# Reading a minibinder's interface with restriction endonuclease subunit S

A tyrosine on the target, bacterial restriction endonuclease subunit S, offers a binder two things at once: a ring to rest against and a hydroxyl for hydrogen bonding. We follow a 65-residue minibinder at the site around it. All structures and effects on binding here are computed, and none has been tested by experiment.

Target sequence: MSRAKTLNDVCELIVDCEHKTAPTQSTGYPSIRTPNIGRGQLILDNVNRVSEETYQAWTKRAIPQADDLILAREAPMGNVAIIPKNLKICLGQRTVLIRPNKRKVNPGYLCYLLLGDEVQGKILGISNGATVHHLNMKDIRNLELPELSSLSTQSKIADILSNYDRLIENNIRRIQILEEMARSLYNEWFVKFRFPGHEQTRLVISELGLIPERWKVEKLEN

Starting binder: MDLMELFLLVLLEIRKGATPEDIKEMVKDLSPEDKAEMRELLEAMASVSENSKEFKKYINKVFDN

The two are predicted to dock like this:
Amino acid sequence: MSRAKTLNDVCELIVDCEHKTAPTQSTGYPSIRTPNIGRGQLILDNVNRVSEETYQAWTKRAIPQADDLILAREAPMGNVAIIPKNLKICLGQRTVLIRPNKRKVNPGYLCYLLLGDEVQGKILGISNGATVHHLNMKDIRNLELPELSSLSTQSKIADILSNYDRLIENNIRRIQILEEMARSLYNEWFVKFRFPGHEQTRLVISELGLIPERWKVEKLEN
Amino acid sequence: MDLMELFLLVLLEIRKGATPEDIKEMVKDLSPEDKAEMRELLEAMASVSENSKEFKKYINKVFDN
Repeated sequence: MSRAKTLNDVCELIVDCEHKTAPTQSTGYPSIRTPNIGRGQLILDNVNRVSEETYQAWTKRAIPQADDLILAREAPMGNVAIIPKNLKICLGQRTVLIRPNKRKVNPGYLCYLLLGDEVQGKILGISNGATVHHLNMKDIRNLELPELSSLSTQSKIADILSNYDRLIENNIRRIQILEEMARSLYNEWFVKFRFPGHEQTRLVISELGLIPERWKVEKLEN
Repeated sequence: MDLMELFLLVLLEIRKGATPEDIKEMVKDLSPEDKAEMRELLEAMASVSENSKEFKKYINKVFDN
């Protein structure tokens, strides 16, 4: 029994990016822009890179750490990725650094929670009726979360979603179950569980797995 | 079969189109404590899933009378 929690309630900090374009170079530290924010993971292919000096300047407000999340404020609005271990990055424009309070929420679980239908629906609702599809910091901090399970349960779910190999090591039956789940999920490398039955978009079976019915005529690999 | 293994199997059966009654049968012999943990696991998974509201309704049908 608790009131609805907001993102701000479960985070140690939520910090806006620098509002200037960082000078870039061919080598150095990744500068994360919105194209580098996938659905759960950073996309570092062709990522902009900055010098040590620029890195220091762009991290003065906060130094991004493992288990921090990076949220895209636009283009596409609402994508979230978790920072992996052993990666030094800084934030480019239109991104937000989110540091979960680990005593209140598991970082991996929070990342997947923010990508879930309930939270993504709330994000779309914020932009409803607006001429600019943009998340401001007040909206981000006040983002309502679904009721949180215990930290132990959050950790178990996050482990399932993010660490397939660990489950394989622990049990042959778990390997069979996970392989069956993977085969039934098309392109869900982030282990995004989709409840069957009623659906917002009709899905059909194809050689690519489950695809929206509207894609059937325009296969992506034609 | 331990509770996490059963949880993963339940998720698989749901994805295959199992009804709430099918799942109720799968979990019928769990202790009250294990049923509560199973429900918590399923609800946490629903919160990170597509169609989460319908999934939560489904879970209610499995565990509520």

Every change is made in the binder, and each variant is compared with the baseline, the best design so far.

## Helix 3 and the following loop

Does M45→Y make the binder bind the target better?

Prediction: Yes, binding rises sharply. In helix 3, methionine touches target I157 and L161, whereas tyrosine touches I157 and L178. The binder shifts, and its I14, F55 and Y58 leave target F195. The aromatic ring may fit this hydrophobic surface better. This variant becomes the baseline.

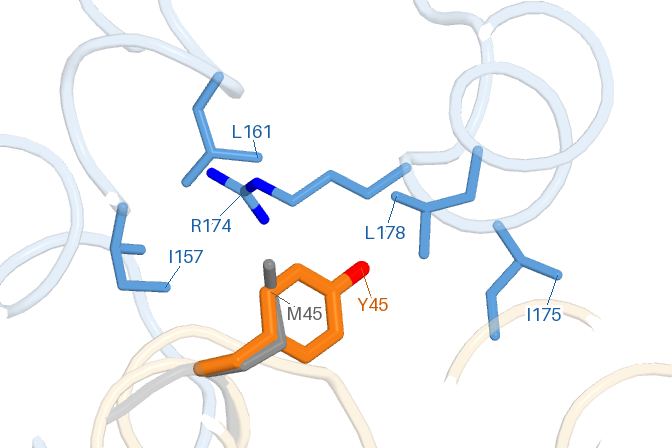
M45→Y near target I157, L161 and L178, with the old side chain gray, the new one orange and target residues blue. In every panel, a dashed line is a polar contact in that particular model; the text counts only contacts that most of the models share.

Is binding diminished in the variant with Y45→M and E50→D?

Prediction: Yes, it is diminished. Methionine trades target L178 for L161 as the pose moves. The loop aspartate gains a salt bridge to target R194 and a backbone hydrogen bond to F193, but sits near the like-charged D117. Losing tyrosine plausibly outweighs any gain.

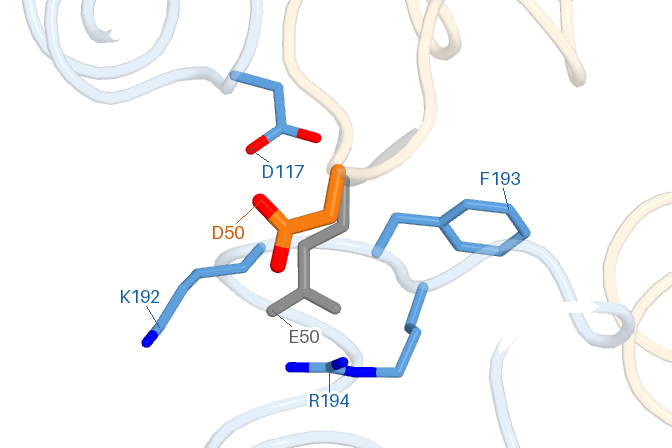
E50→D near target D117, K192, F193 and R194.

Would dropping the variant with E13→S and Y45→M mean missing a better binder?

Prediction: No, binding declines steeply. Neither residue at 13 has a lasting target contact. In a shifted pose, methionine meets target I157 and W189 and loses L178. The missing ring is again the likely cause, though the changes are not separated.

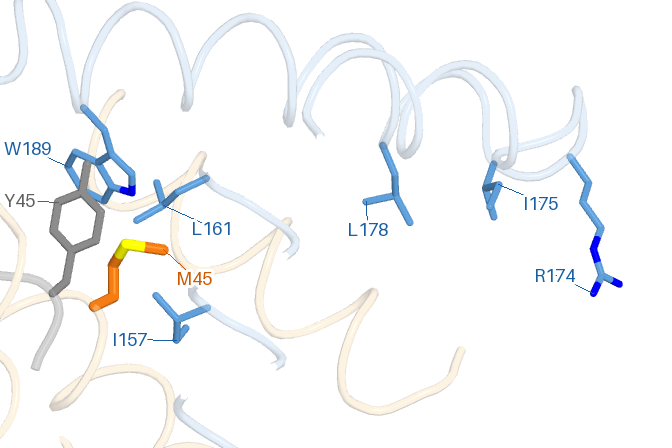
Y45→M near target I157, L178 and W189.

## The helical faces

Are M4→L and S52→R together likely to hurt the interaction?

Prediction: Yes, badly. In the baseline, M4 of helix 1 lies against target K156 and I160, while S52 of helix 4 hydrogen-bonds to target E118. The variant cannot be placed reliably, so contacts cannot tell us which change matters.

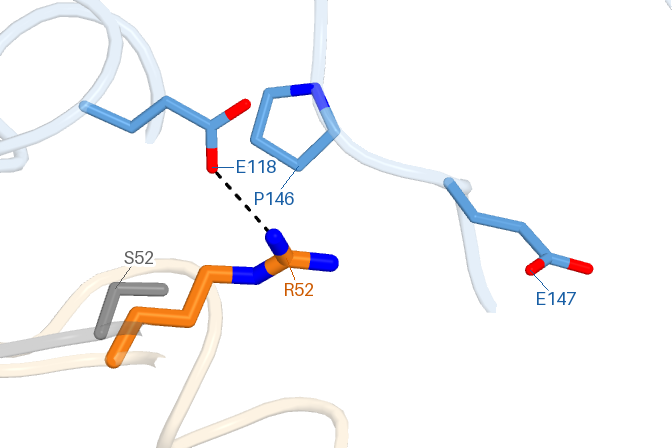
S52→R near target E118, P146 and E147.

Does F7→V tend to improve or spoil binding?

Prediction: It spoils binding severely. F7 in helix 1 covers target I157 and I160, and with valine no dependable pose emerges. Valine is hydrophobic too, but probably too short to replace the ring.

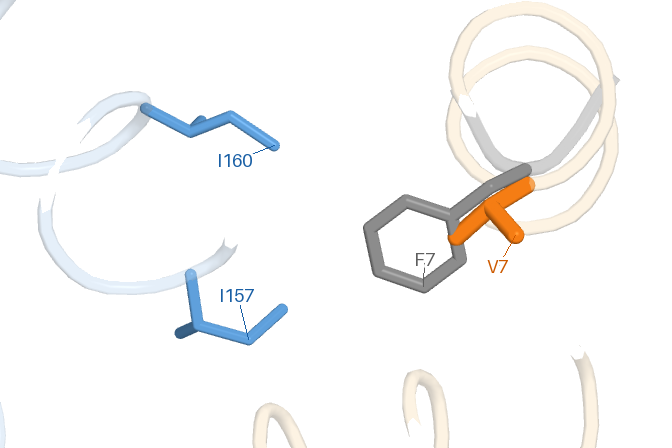
F7→V, overlaid on the earlier pose, near target I157 and I160.

Does the L41→S variant retain less affinity than the baseline?

Prediction: Yes, far less. L41 in helix 3 rests against target K156, whose charged tip sits on a long hydrocarbon stem. Small, polar serine presumably cannot supply that packing, and the variant's placement is uncertain.

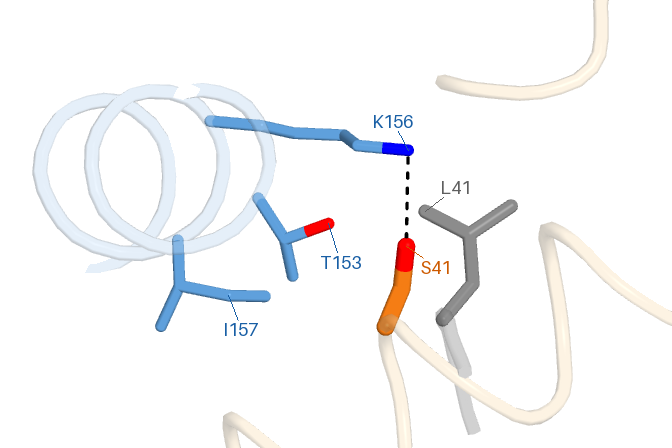
L41→S near target T153, K156 and I157.

## Around the loop between helices 3 and 4

Do E50→Q and N65→G make the binder bind better?

Prediction: Yes, binding goes up. E50 lies against target D117, acid beside acid, whereas neutral glutamine hydrogen-bonds to the backbone of target L115. The pose adjusts, and binder S49 and S52 gain backbone hydrogen bonds with D117. Terminal position 65 has no steady partner either way, so the loop is the likelier explanation, though unproven. Both changes enter the baseline.

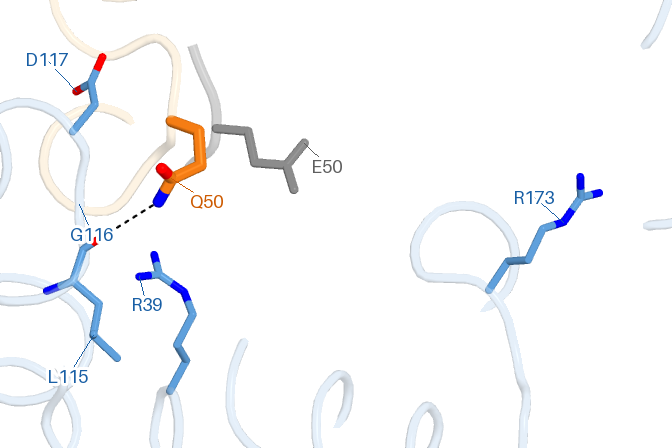
E50→Q near target L115, G116 and D117.

Is binding diminished in the Y45→H variant?

Prediction: Yes, greatly. Histidine still touches target I157, but the binder moves, breaking the bonds from its S49 and Q50 to target D117 and L115. A smaller, more polar ring may seat helix 3 differently and disturb the loop beyond it.

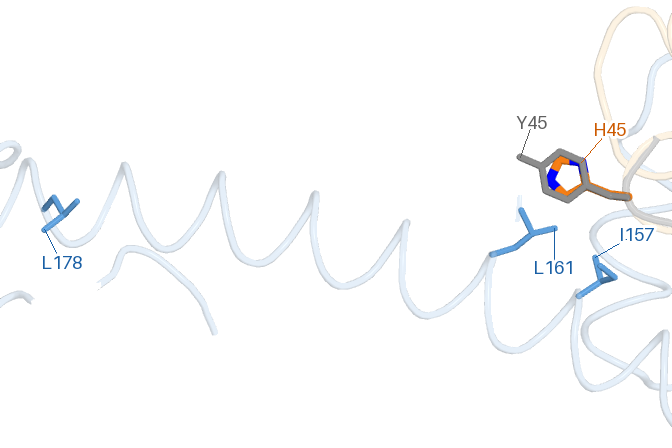
Y45→H near target I157, L161 and L178.

Would setting aside Q50→T with N51→K mean overlooking a better binder?

Prediction: No, binding declines. Threonine touches target D117 but lacks glutamine's bond to L115, perhaps for want of reach. As the pose shifts, binder K51 gains a backbone hydrogen bond with D117 and binder S52 loses one.

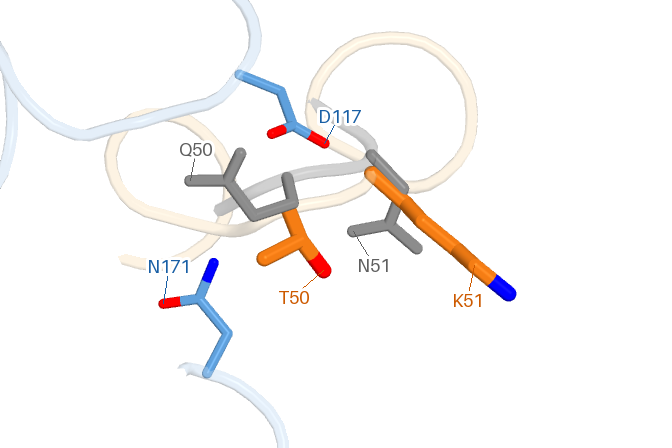
Q50→T and N51→K near target D117 and N171.

## Along helices 1 and 3

Is G17→N with A44→S likely to hurt the interaction?

Prediction: Yes, very much. Loop position 17 has no stable target contact before or after. In helix 3, serine keeps alanine's packing and backbone hydrogen bond with target Y109 and adds a bond to target S149. These contacts do not explain the loss, and an extra hydrogen bond guarantees nothing.

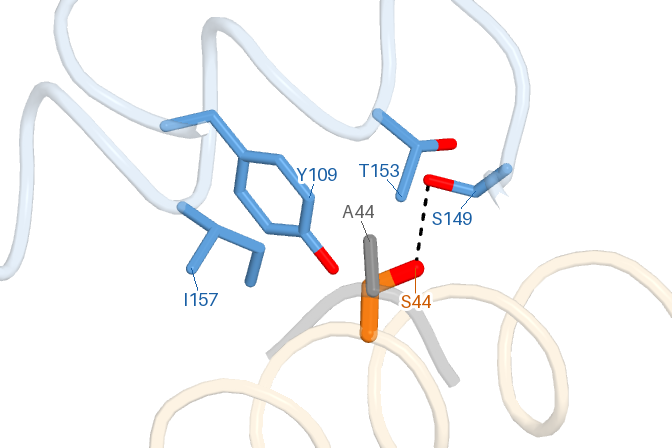
A44→S near target Y109, S149 and T153.

Does M4→D tend to improve or spoil binding?

Prediction: It seems to do neither. Aspartate stays against target K156 and forms a salt bridge with it, but gives up methionine's contact with I160. Gain and loss may cancel. The baseline keeps M4.

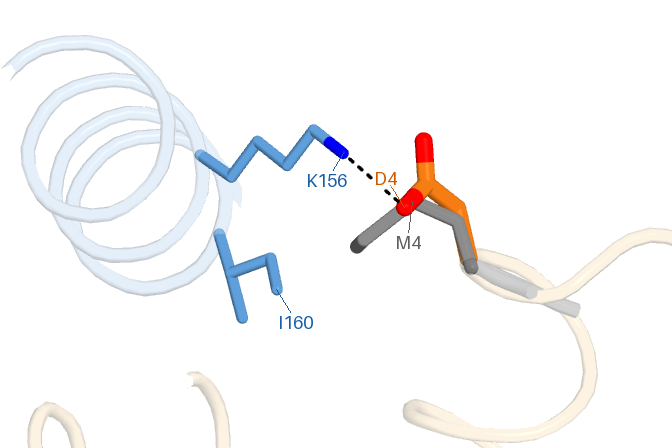
M4→D near target K156 and I160.

Does the variant with R15→I and Q50→D retain less affinity than the baseline?

Prediction: Yes, it retains less. Isoleucine in helix 1 loses arginine's contact with target I175. Aspartate loses glutamine's bond to target L115 and only grazes D117 in the altered pose. Either loss could contribute.

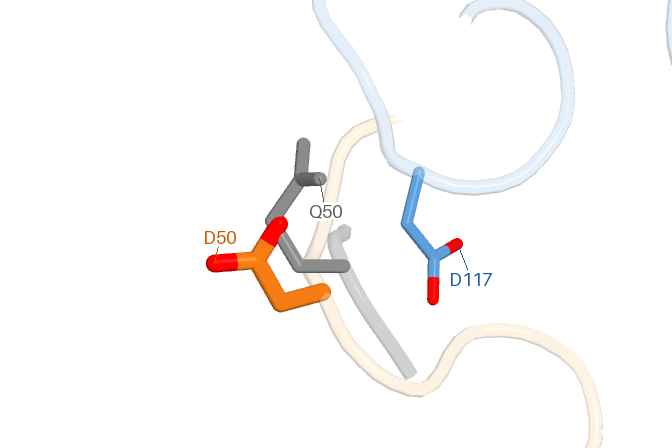
Q50→D near target D117.

Does R15→M alone make the binder bind better?

Prediction: No, it binds worse. The contact with target I175 disappears and the binder shifts. Neither methionine nor isoleucine keeps that contact, which suggests that arginine's length or charge helps here.

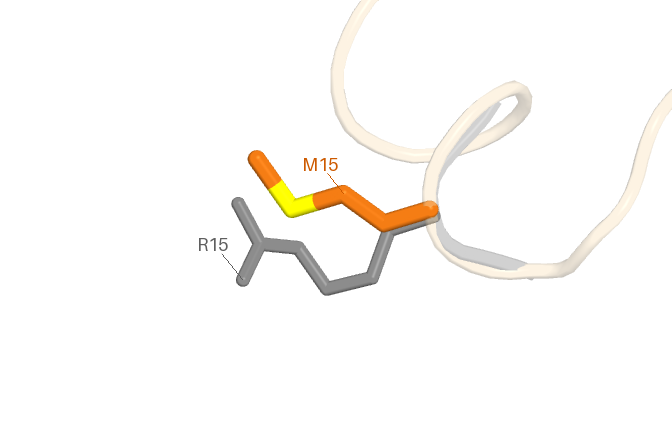
R15→M, with no target residue close enough to draw.

Is binding diminished in the variant with D2→E and E40→G?

Prediction: Yes, it is reduced. Neither acid at position 2 engages the target steadily. E40 in helix 3 nestles against target S149 and T153 and hydrogen-bonds to S150 and T153, while glycine merely brushes T153. Losing this polar network is the probable cost.

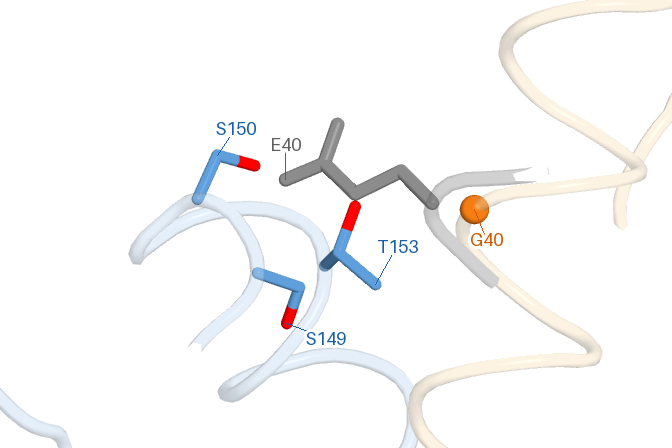
E40→G near target S149, S150 and T153.

Would leaving out L12→M with K57→A mean missing a better binder?

Prediction: Yes, this variant binds better. In helix 1, leucine touches target E179 and A182, whereas flexible methionine meets L208 in a shifted pose. Binder S52 switches a hydrogen bond from target E118 to D117. Position 57 in helix 4 has no steady contact either way, but neither change can claim the credit alone. Both join the baseline.

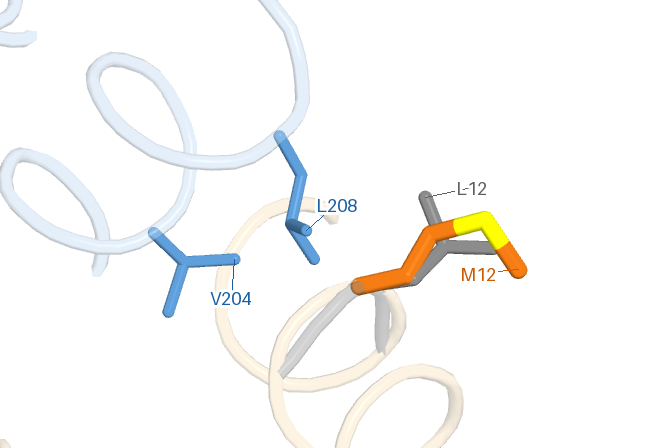
L12→M near target V204 and L208.

Are F7→V and E40→H likely to hurt the interaction?

Prediction: Yes, severely, and no reliable pose remains. The pair removes both the ring over target I157 and I160 and the carboxylate bonded to target S150 and T153. F7→V is already damaging alone, so histidine's share is unknown.

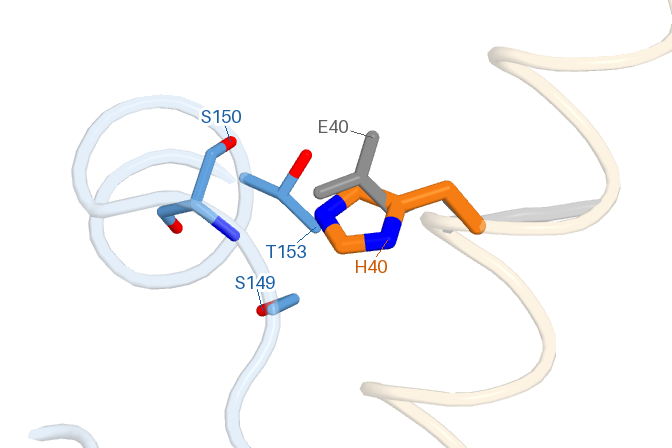
E40→H, overlaid on the earlier pose, near target S149, S150 and T153.

## The loop facing target D117

Does Q50→Y with N51→G tend to improve or spoil binding?

Prediction: It spoils binding by a wide margin. Tyrosine hydrogen-bonds to target R39, makes backbone bonds with F193 and F195, and touches R194 and H198. Glycine keeps the backbone bond with target D117. Yet the bond to target L115 goes, binder S49 loses its bond to D117, and binder S52 trades one with D117 for target E118. The new contacts seem to come at the price of a better loop position.

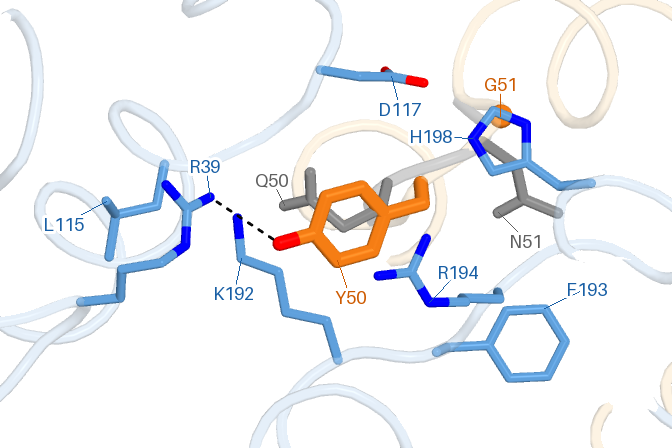
Q50→Y and N51→G near target R39, L115, D117, F193 and R194.

## The whole interface

The best design carries L12→M, M45→Y, E50→Q, K57→A and N65→G. It is predicted to bind far better than the start, with a confidently modelled interface.

Final binder: MDLMELFLLVLMEIRKGATPEDIKEMVKDLSPEDKAEMRELLEAYASVSQNSKEFKAYINKVFDG

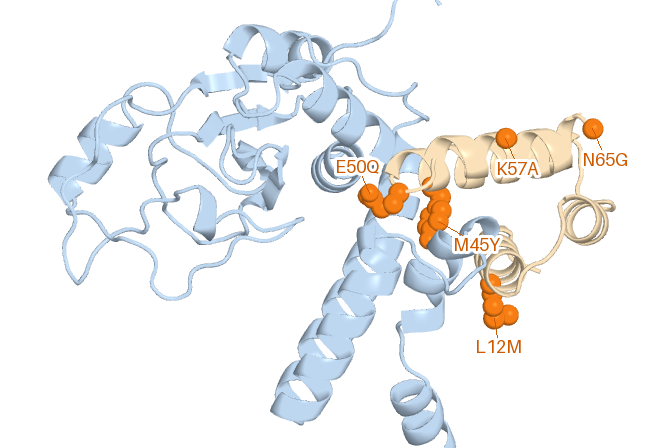
The final complex, with the target pale blue, the binder pale orange and side chains that differ from the start as orange spheres.

The predictions favor large aromatic side chains over target I157: phenylalanine at binder position 7 and tyrosine at 45. Nearby, they favor leucine at 41 against target K156 and glutamate at 40 bonded to target S150 and T153. Binder A44 and V48 cover target Y109, though neither is varied alone.

In the loop, they favor glutamine at 50, which reaches the backbone of target L115 while its neighbors bond to target D117. In helix 1, they favor arginine at 15 and methionine at 12, the latter tried only alongside alanine at 57. Position 4 accepts methionine or aspartate.

They disfavor valine at 7, serine at 41, methionine or histidine at 45, and hydrophobic replacements at 15, along with combinations that give up the hydrogen bonds of binder E40 or Q50, even when new contacts appear.